# Recognition of a glutaredoxin domain by an antibody Fv

The target was a glutaredoxin domain-containing protein from unclassified Autographiviridae.

Target sequence: MNVFTVITSDSCGWCHKAMDLLKDAGLDYRIIPIGNKPWLKTTLSMADISTVPQVFRPDGELIGGYEQLRVYLGRH

Starting Fv, with heavy (HC) and light (LC) chains each numbered sequentially: VH: QVQLQQWGAGLLKPSETLSLTCAVYGGSFSSYHDSWIRQPPGKGLEWIGEITRRGSTIYNPSLKSRVTISVDTSKNQFSLKLSSVTAADTAVYYCARTEFKPRKFEKQNWGQGTLVTVSS VL: DVVMTQSPLSLPVTPGEPASISCRSSQSLLYSKGKYVLDWYLQKPGQSPQLLIYLASKRASGVPDRFSGSGSGTDFTLKISRVEAEDVGVYYCMQALSFPYTFGQGTKVEIK

Modelled complex:
Amino acid sequence: MNVFTVITSDSCGWCHKAMDLLKDAGLDYRIIPIGNKPWLKTTLSMADISTVPQVFRPDGELIGGYEQLRVYLGRH
Amino acid sequence: QVQLQQWGAGLLKPSETLSLTCAVYGGSFSSYHDSWIRQPPGKGLEWIGEITRRGSTIYNPSLKSRVTISVDTSKNQFSLKLSSVTAADTAVYYCARTEFKPRKFEKQNWGQGTLVTVSS
Amino acid sequence: DVVMTQSPLSLPVTPGEPASISCRSSQSLLYSKGKYVLDWYLQKPGQSPQLLIYLASKRASGVPDRFSGSGSGTDFTLKISRVEAEDVGVYYCMQALSFPYTFGQGTKVEIK
């Protein structure tokens, strides 16, 4: 799989910024809206994750939010 | 290779709007972000904010209410506006472009700087 | 905001001797597995800043190997193994982990 995963919410400005970073980098991604998925909120909360966006690499490794994605894409 | 040229008015009165433009020459088609940084005379550097080529901005919260960064991709230019200036805004203002290809390279080029003086 | 504190603020040096500049952050700059998002810049007299070191320890392209960076967590050091006359200027550390990006106050290196 060569597709990033972005967990989003409605009206999330940082989520749009994260997706724009991926687009600008020419990287494919899918979104998972958290809105009406209480099971996903609960699952993230169990991992001490309480914010969106949350971006995952194609291999499933967590990058984090916008700031972490910004470093990931620019630092090598 | 990549060169940044900046311009704008260097002398302002209090309450006016600072306006600077930065043009980028010789770039690649890599991804990039454009930034503004300022340096008051004899002092250190302050990051003002950045903009992507799609127009997405992030501003230093200390300036957010007064700052606007814009991009004109057709001219390969980006600009800074800072409203309601005071003497505290007197500084050399720098533009910069950070170019990257994900997981391959990152490089950065700065403009020459523009001294903006806010007089009484 | 992450506060970056440099010491010393002024560093007179003799050419050929080593120099060392310290930078401390108010929060950890850890990004992942031993990677710290701490950059060093040099601003030579009358010039724009230029990147010397990124990720705490990696030299930017074209930077001489007499420059080295080290450190972890909140405590970082830039070393110049043998200062040359062209190395004069103001050195800044900067964190680029969290917005807003913030710089240290600068360390002025000059020939005594």

Every structure and outcome described here was predicted by computation, and none was measured.

## The HC loops and the target's Glu67

Trial 1 combined HC p.Pro102Val with LC p.Tyr31Phe and came out behind the starting design, the initial baseline, in the prediction. HC Val102 still lay against the target's Ala25, and LC Phe31 against its Gln68, Val71 and Tyr72. (Residues without a chain label belong to the target.) Elsewhere, HC His33 gained a hydrogen bond to Arg70, while HC Ser56 lost its bond to Lys17 and HC Glu106 its salt bridge to Arg75. Neither swap could be blamed individually.

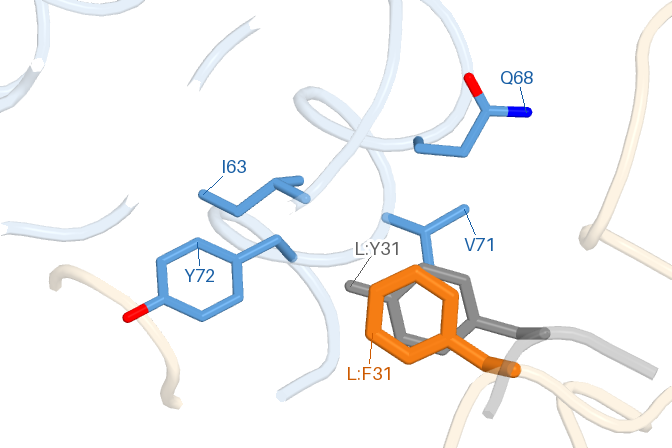
LC p.Tyr31Phe beside Gln68, Val71 and Tyr72, with the old side chain gray, the new one orange and target residues blue. Throughout, dashed lines are the polar contacts of just the one model drawn; the text follows the consensus of the predictions, so the two can differ.

Trial 2 introduced HC p.Ile58Tyr, p.Pro102Asp and p.Phe105Arg, giving a far poorer predicted binder. The originals had touched Trp14, Lys17 and Tyr66 (HC Ile58), Ala25 (HC Pro102) and, faintly, His76 (HC Phe105). The variant could not be placed reliably, so crowding by the tyrosine or the cost of new charges remained conjecture.

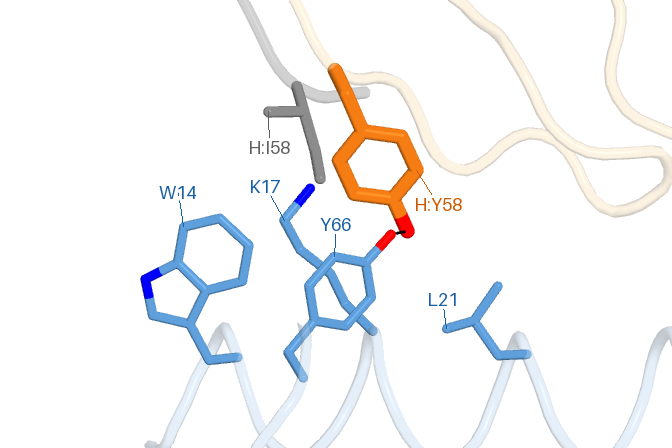
HC p.Ile58Tyr with Trp14, Lys17, Leu21 and Tyr66.

With HC p.Glu99Pro and LC p.Ser98Lys, trial 3 outperformed the baseline in silico by a wide margin and replaced it. LC Ser98, in CDR-L3, had only grazed Glu67, whereas the longer, positive lysine lay along it and formed a salt bridge. HC position 99 made no consistent contact before or after, but neighbouring HC Phe100 gained Leu21, Asp24 and Ala25, perhaps because proline reshaped CDR-H3. Either swap might have outweighed the lost links from HC Ser31 to Asp24 and HC Glu106 to Arg75.

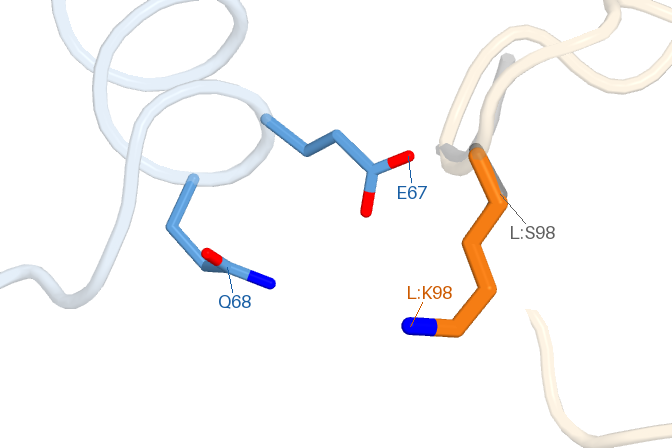
LC p.Ser98Lys beside Glu67 and Gln68.

## Around Leu21, Asp24 and Arg70

Trial 4, HC p.His33Phe, finished about level with the baseline in the prediction and was not kept. The CDR-H1 histidine had rested against Arg70, and the more hydrophobic ring reached Leu21 as well. HC Ser31 and HC Arg53 gained hydrogen bonds to the Asp24 backbone, but HC Arg54 lost its salt bridge to that residue and HC Ser56 its bond to Lys17. The changes apparently cancelled.

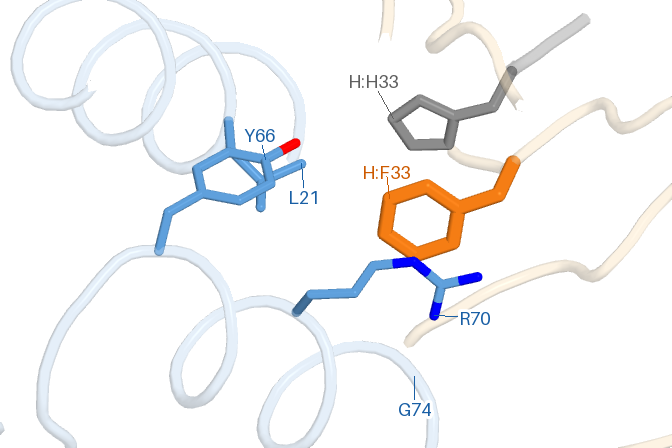
HC p.His33Phe among Leu21, Tyr66, Arg70 and Gly74.

In trial 5, HC p.Ser31Pro, p.Ser56Asn and p.Phe100Leu together proved far inferior by the score. No dependable binding arrangement emerged. The serines had contacted Asp24 and Lys17, respectively, and HC Phe100 had spanned Leu21, Asp24, Ala25 and Leu73. Leucine may have covered that largely nonpolar patch less well, although its effect was not isolated.

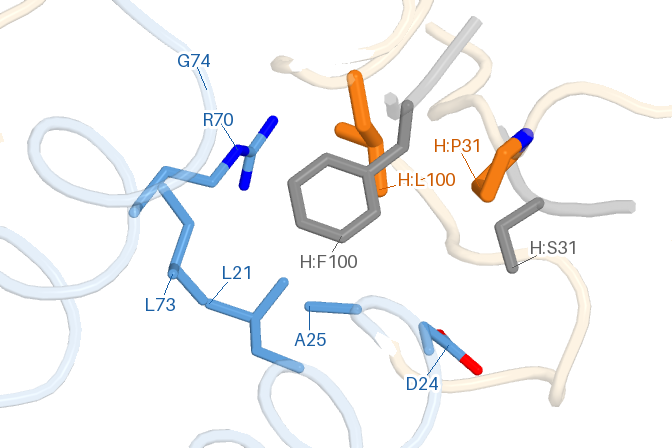
HC p.Phe100Leu and p.Ser31Pro, laid onto the earlier pose, near Leu21, Asp24, Ala25 and Leu73.

Trial 6 made the single swap HC p.Ser31Phe, and the modelled interface deteriorated. Serine had touched Asp24, while the ring extended to Leu21, Ala25 and Leu73 too. However, HC Phe100 lost Asp24 and Ala25, and HC Arg54 lost its salt bridge to Asp24. The two rings seemed to compete for a patch that was already occupied.

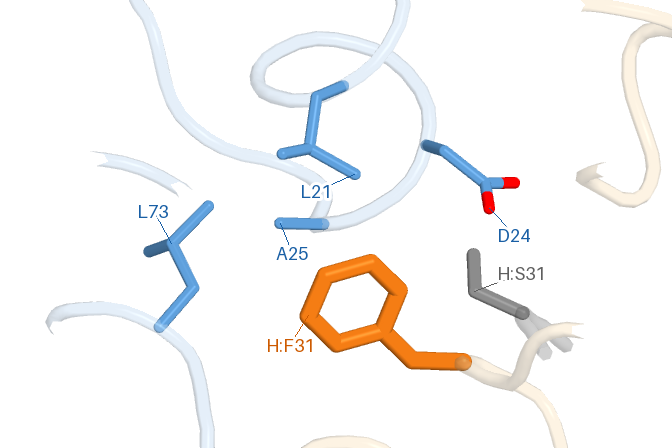
HC p.Ser31Phe with Leu21, Asp24, Ala25 and Leu73, the old binder laid onto the new pose.

HC p.Glu50Tyr and LC p.Leu55Met, paired in trial 7, underperformed in silico. HC Glu50, in CDR-H2, had formed a salt bridge with Arg70; tyrosine instead leaned against the arginine and hydrogen-bonded to Tyr66. LC Met55 met Arg75 much as leucine had. Losing the charge pair was a plausible cost, even with a new hydrogen bond from LC Tyr101 to Arg70.

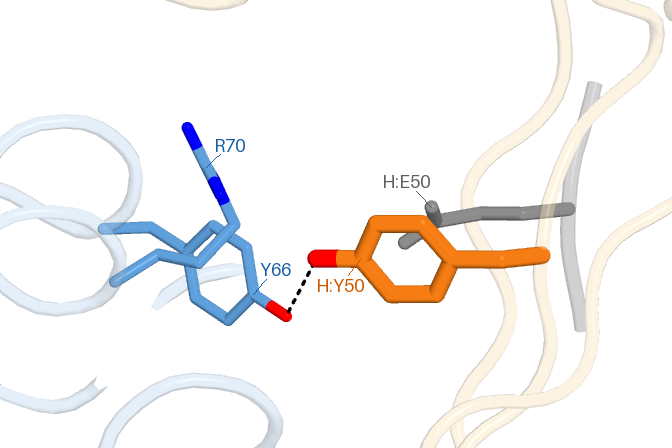
HC p.Glu50Tyr beside Tyr66 and Arg70.

Trial 8 joined HC p.Thr57Ser to LC p.Tyr101Glu and came out behind in the prediction. HC position 57 kept its hydrogen bond to Lys17, which used the binder's backbone and so needed no particular side chain. LC Glu101 turned a glancing contact with Arg70 into a salt bridge, but HC His33 lost Arg70, and both HC Phe100 and the HC Arg54 salt bridge let go of Asp24. A further acid may have added little to an arginine already paired with HC Glu50.

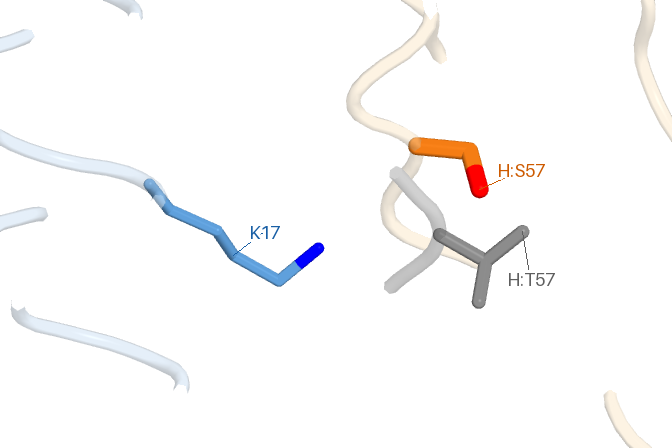
HC p.Thr57Ser beside Lys17.

## The Val71–His76 stretch and the interface rim

After LC p.Tyr31Glu and p.Asp39Glu in trial 9, the modelled interface deteriorated sharply. The CDR-L1 tyrosine had covered Val71 and Tyr72, whereas glutamate retained only Val71. LC Glu39 preserved the salt bridge to Arg75 and added a hydrogen bond to His76, while CDR-H3 rearranged its backbone bonds and HC Phe100 and HC Pro102 left Ala25. A charge probably suited the hydrophobic Val71–Tyr72 surface less than a ring did, though the other swap may have contributed.

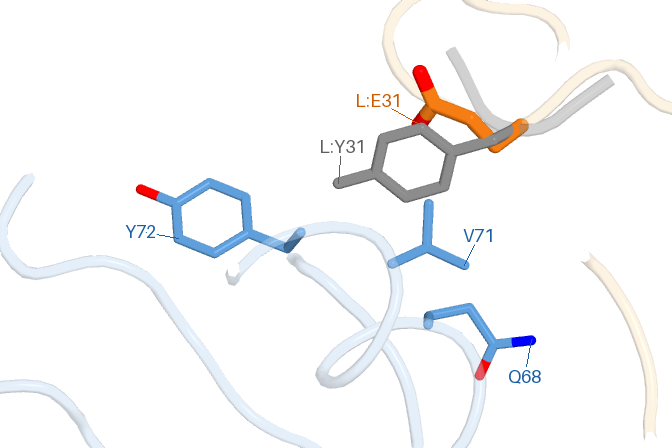
LC p.Tyr31Glu with Gln68, Val71 and Tyr72.

Trial 10 comprised HC p.Pro102Glu, LC p.Tyr54Asp and LC p.Tyr101Pro, and yielded a much poorer predicted binder. HC Pro102 had lain against Ala25, while LC Tyr54, in the framework, had brushed Arg75 and LC Tyr101 had brushed Arg70. The variant's position was too uncertain for contacts to explain the result.

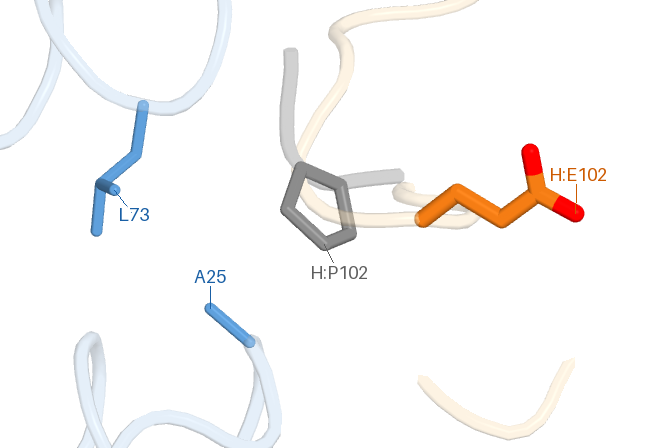
HC p.Pro102Glu near Ala25 and Leu73, the variant laid onto the earlier pose.

HC p.His33Lys, p.Ser56Trp and p.Phe105Asp, the swaps of trial 11, fell far behind in the prediction. The replaced residues had met Arg70, Lys17 and Arg75, respectively, and no trustworthy complex was obtained without them. Lysine might have been repelled by Arg70, or tryptophan might have been too bulky beside Lys17, but neither idea could be checked.

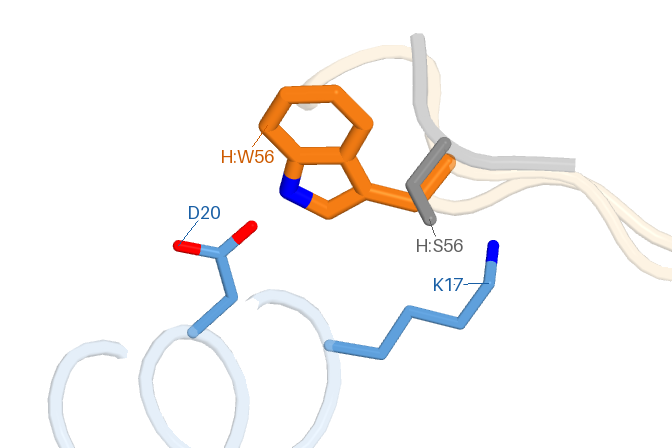
HC p.Ser56Trp near Lys17 and Asp20, the variant laid onto the earlier pose.

Trial 12, with HC p.Phe105Leu, LC p.Val37Asn and LC p.Ala96Val, underperformed heavily in silico. HC Leu105 only skimmed Arg75, where phenylalanine had made firm contact, and polar LC Asn37 nearly lost the valine's hold on Val71. LC Val96 met Arg75 more fully than alanine had. The binder also shifted, giving up hydrogen bonds to Lys17 and the contact between HC Ile58 and Trp14, which suggested that changes at one edge could unsettle the other.

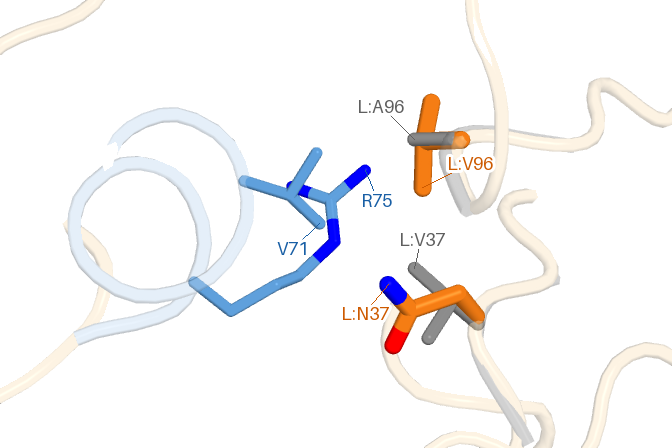
LC p.Val37Asn and p.Ala96Val with Val71 and Arg75, the old binder laid onto the new pose.

Trial 13 changed one CDR-H1 residue, through HC p.Ser30Ile, and was inferior by the score. Neither side chain touched the target consistently. HC Ser31 regained its bond to the Asp24 backbone and HC Ile58 lost Lys17, but the contacts offered no clear explanation.

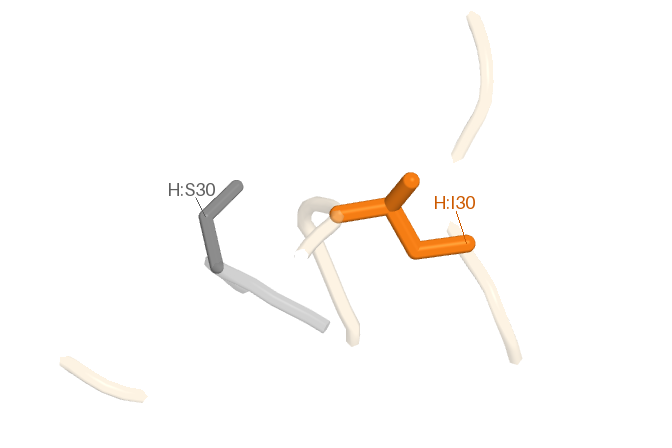
HC p.Ser30Ile, with no target residue close enough to be drawn.

HC p.Pro102Ser, alone in trial 14, made a poorer predicted binder. Proline had sat against Ala25, a contact that passed to HC Lys101 while serine merely brushed Leu73. The backbone hydrogen bond between HC Arg103 and Leu73 also disappeared. Proline's constrained ring probably helped to shape CDR-H3, a reading consistent with the earlier valine, aspartate and glutamate variants.

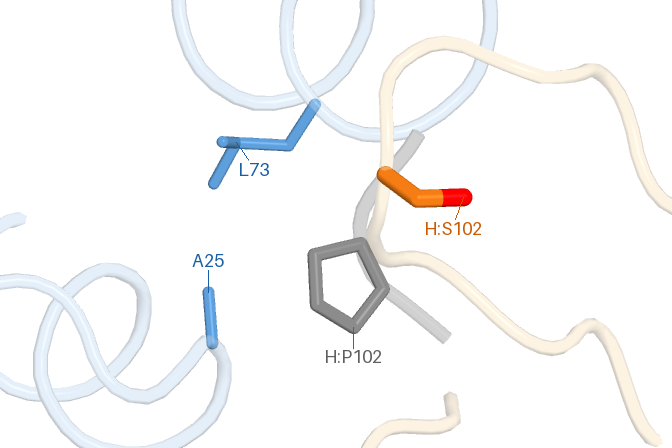
HC p.Pro102Ser with Ala25 and Leu73.

## The Trp14–Asp24 face and the Tyr66–Tyr72 face

Trial 15 brought together HC p.His33Phe, HC p.Ile58Val and LC p.Tyr31Phe. The modelled interface improved, and this design became the baseline. HC Phe33 added Leu21 to its Arg70 contact, the shorter HC Val58 kept Trp14 and Tyr66 but released Lys17, and LC Phe31 added Gln68 to Val71 and Tyr72. HC Ser31 and HC Arg53 gained bonds to the Asp24 backbone, while HC Arg54 lost its salt bridge there. Since HC Phe33 had been neutral alone and LC Phe31 had appeared in a losing pair, the benefit could be assigned only to the combination.

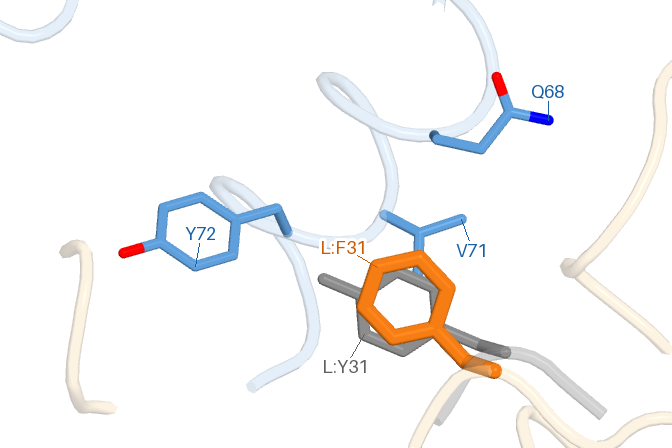
LC p.Tyr31Phe beside Gln68, Val71 and Tyr72.

The sole swap of trial 16, HC p.Thr52Ile, was superior by the score and was carried into the baseline. The CDR-H2 threonine had made only marginal contact with Leu21, Asp24 and Tyr66. Isoleucine, similarly branched but larger and nonpolar, settled against Asp20, Leu21 and Asp24. It probably filled unused space along this helix, at the cost only of a contact between LC Lys35 and His76.

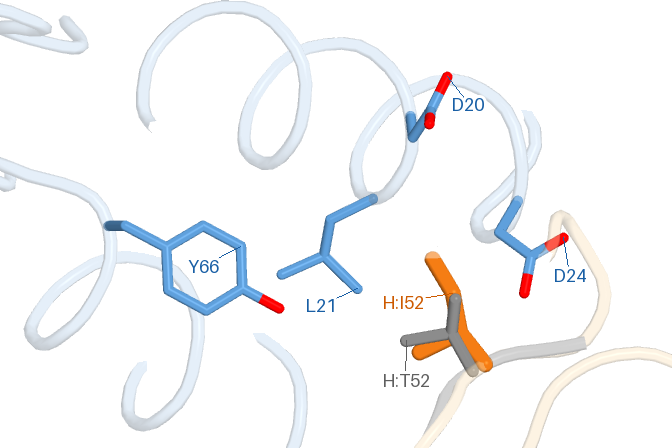
HC p.Thr52Ile among Asp20, Leu21, Asp24 and Tyr66.

Trial 17 paired HC p.Pro102Gln with LC p.Phe99Lys and underperformed in silico. HC Pro102 had by then only grazed His76, and glutamine found no lasting partner. LC Lys99 kept the backbone hydrogen bond to Glu67, added a salt bridge to it and touched Trp14, but surrendered the ring's packing across Tyr66, Glu67 and Arg70. HC Phe100 also lost Leu21. The new charge pair apparently could not offset the loss of the ring, the proline or both.

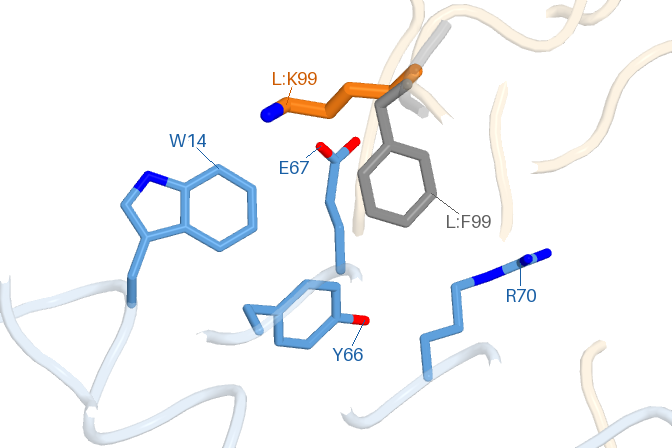
LC p.Phe99Lys with Trp14, Tyr66, Glu67 and Arg70.

HC p.Phe33Glu, p.Arg53His and p.Phe100Val made up trial 18, which came out far behind in the prediction. HC Glu33 left Leu21 and only skirted Arg70, HC His53 lacked the arginine's salt bridge to Asp24, and HC Val100 lost Leu21 and Ala25 while scarcely reaching Leu73. The binder moved, and the salt bridge between HC Glu50 and Arg70 broke. Removing both rings and a charge pair together probably left the heavy chain poorly anchored.

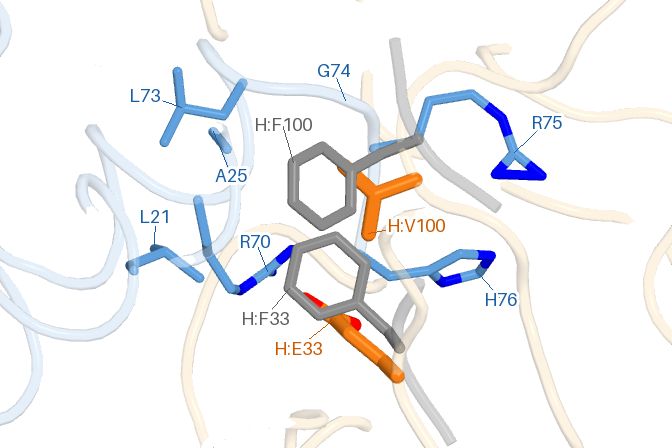
HC p.Phe100Val and p.Phe33Glu with Leu21, Ala25, Arg70 and Leu73.

## The interface as a whole

The best design was that of trial 16, a far better predicted binder than the start, with a confidently modelled interface. It carried HC p.His33Phe, p.Thr52Ile, p.Ile58Val and p.Glu99Pro, together with LC p.Tyr31Phe and p.Ser98Lys.

Final sequence: VH: QVQLQQWGAGLLKPSETLSLTCAVYGGSFSSYFDSWIRQPPGKGLEWIGEIIRRGSTVYNPSLKSRVTISVDTSKNQFSLKLSSVTAADTAVYYCARTPFKPRKFEKQNWGQGTLVTVSS VL: DVVMTQSPLSLPVTPGEPASISCRSSQSLLFSKGKYVLDWYLQKPGQSPQLLIYLASKRASGVPDRFSGSGSGTDFTLKISRVEAEDVGVYYCMQALKFPYTFGQGTKVEIK

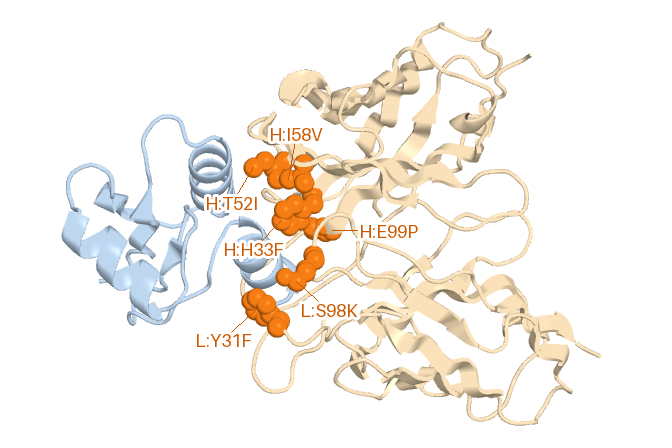
The whole final complex, with the target pale blue, the binder pale orange and side chains differing from the start as orange spheres.

The predictions favored nonpolar cover over the target's helices. Leu21 was central, meeting rings at HC 33 and HC 100 and an isoleucine at HC 52, the only swap to help in isolation. HC Phe100 also covered Ala25 and Leu73. A compact aliphatic residue at HC 58 suited Trp14 and Tyr66, while aromatics at LC 31 and LC 99 suited Val71–Tyr72 and Tyr66–Arg70, respectively.

Around this packing, the favored design paired opposite charges: HC Glu50 with Arg70, HC Arg53 with Asp24, and LC Asp39 with Arg75, which LC Val37 and LC Leu55 flanked. Small polar residues fitted HC 31 and HC 56, and the HC 57 backbone held Lys17. HC Pro99 and LC Lys98 were best kept as a pair, since they were never tested apart and the lysine's salt bridge was not among the final model's main contacts.

The predictions argued against a competing ring at HC 31, isoleucine at HC 30 and replacement of HC Pro102. On less direct evidence from combined swaps, they also disfavored shrinking HC Phe100 or exchanging interface rings for charges, even where a new salt bridge formed.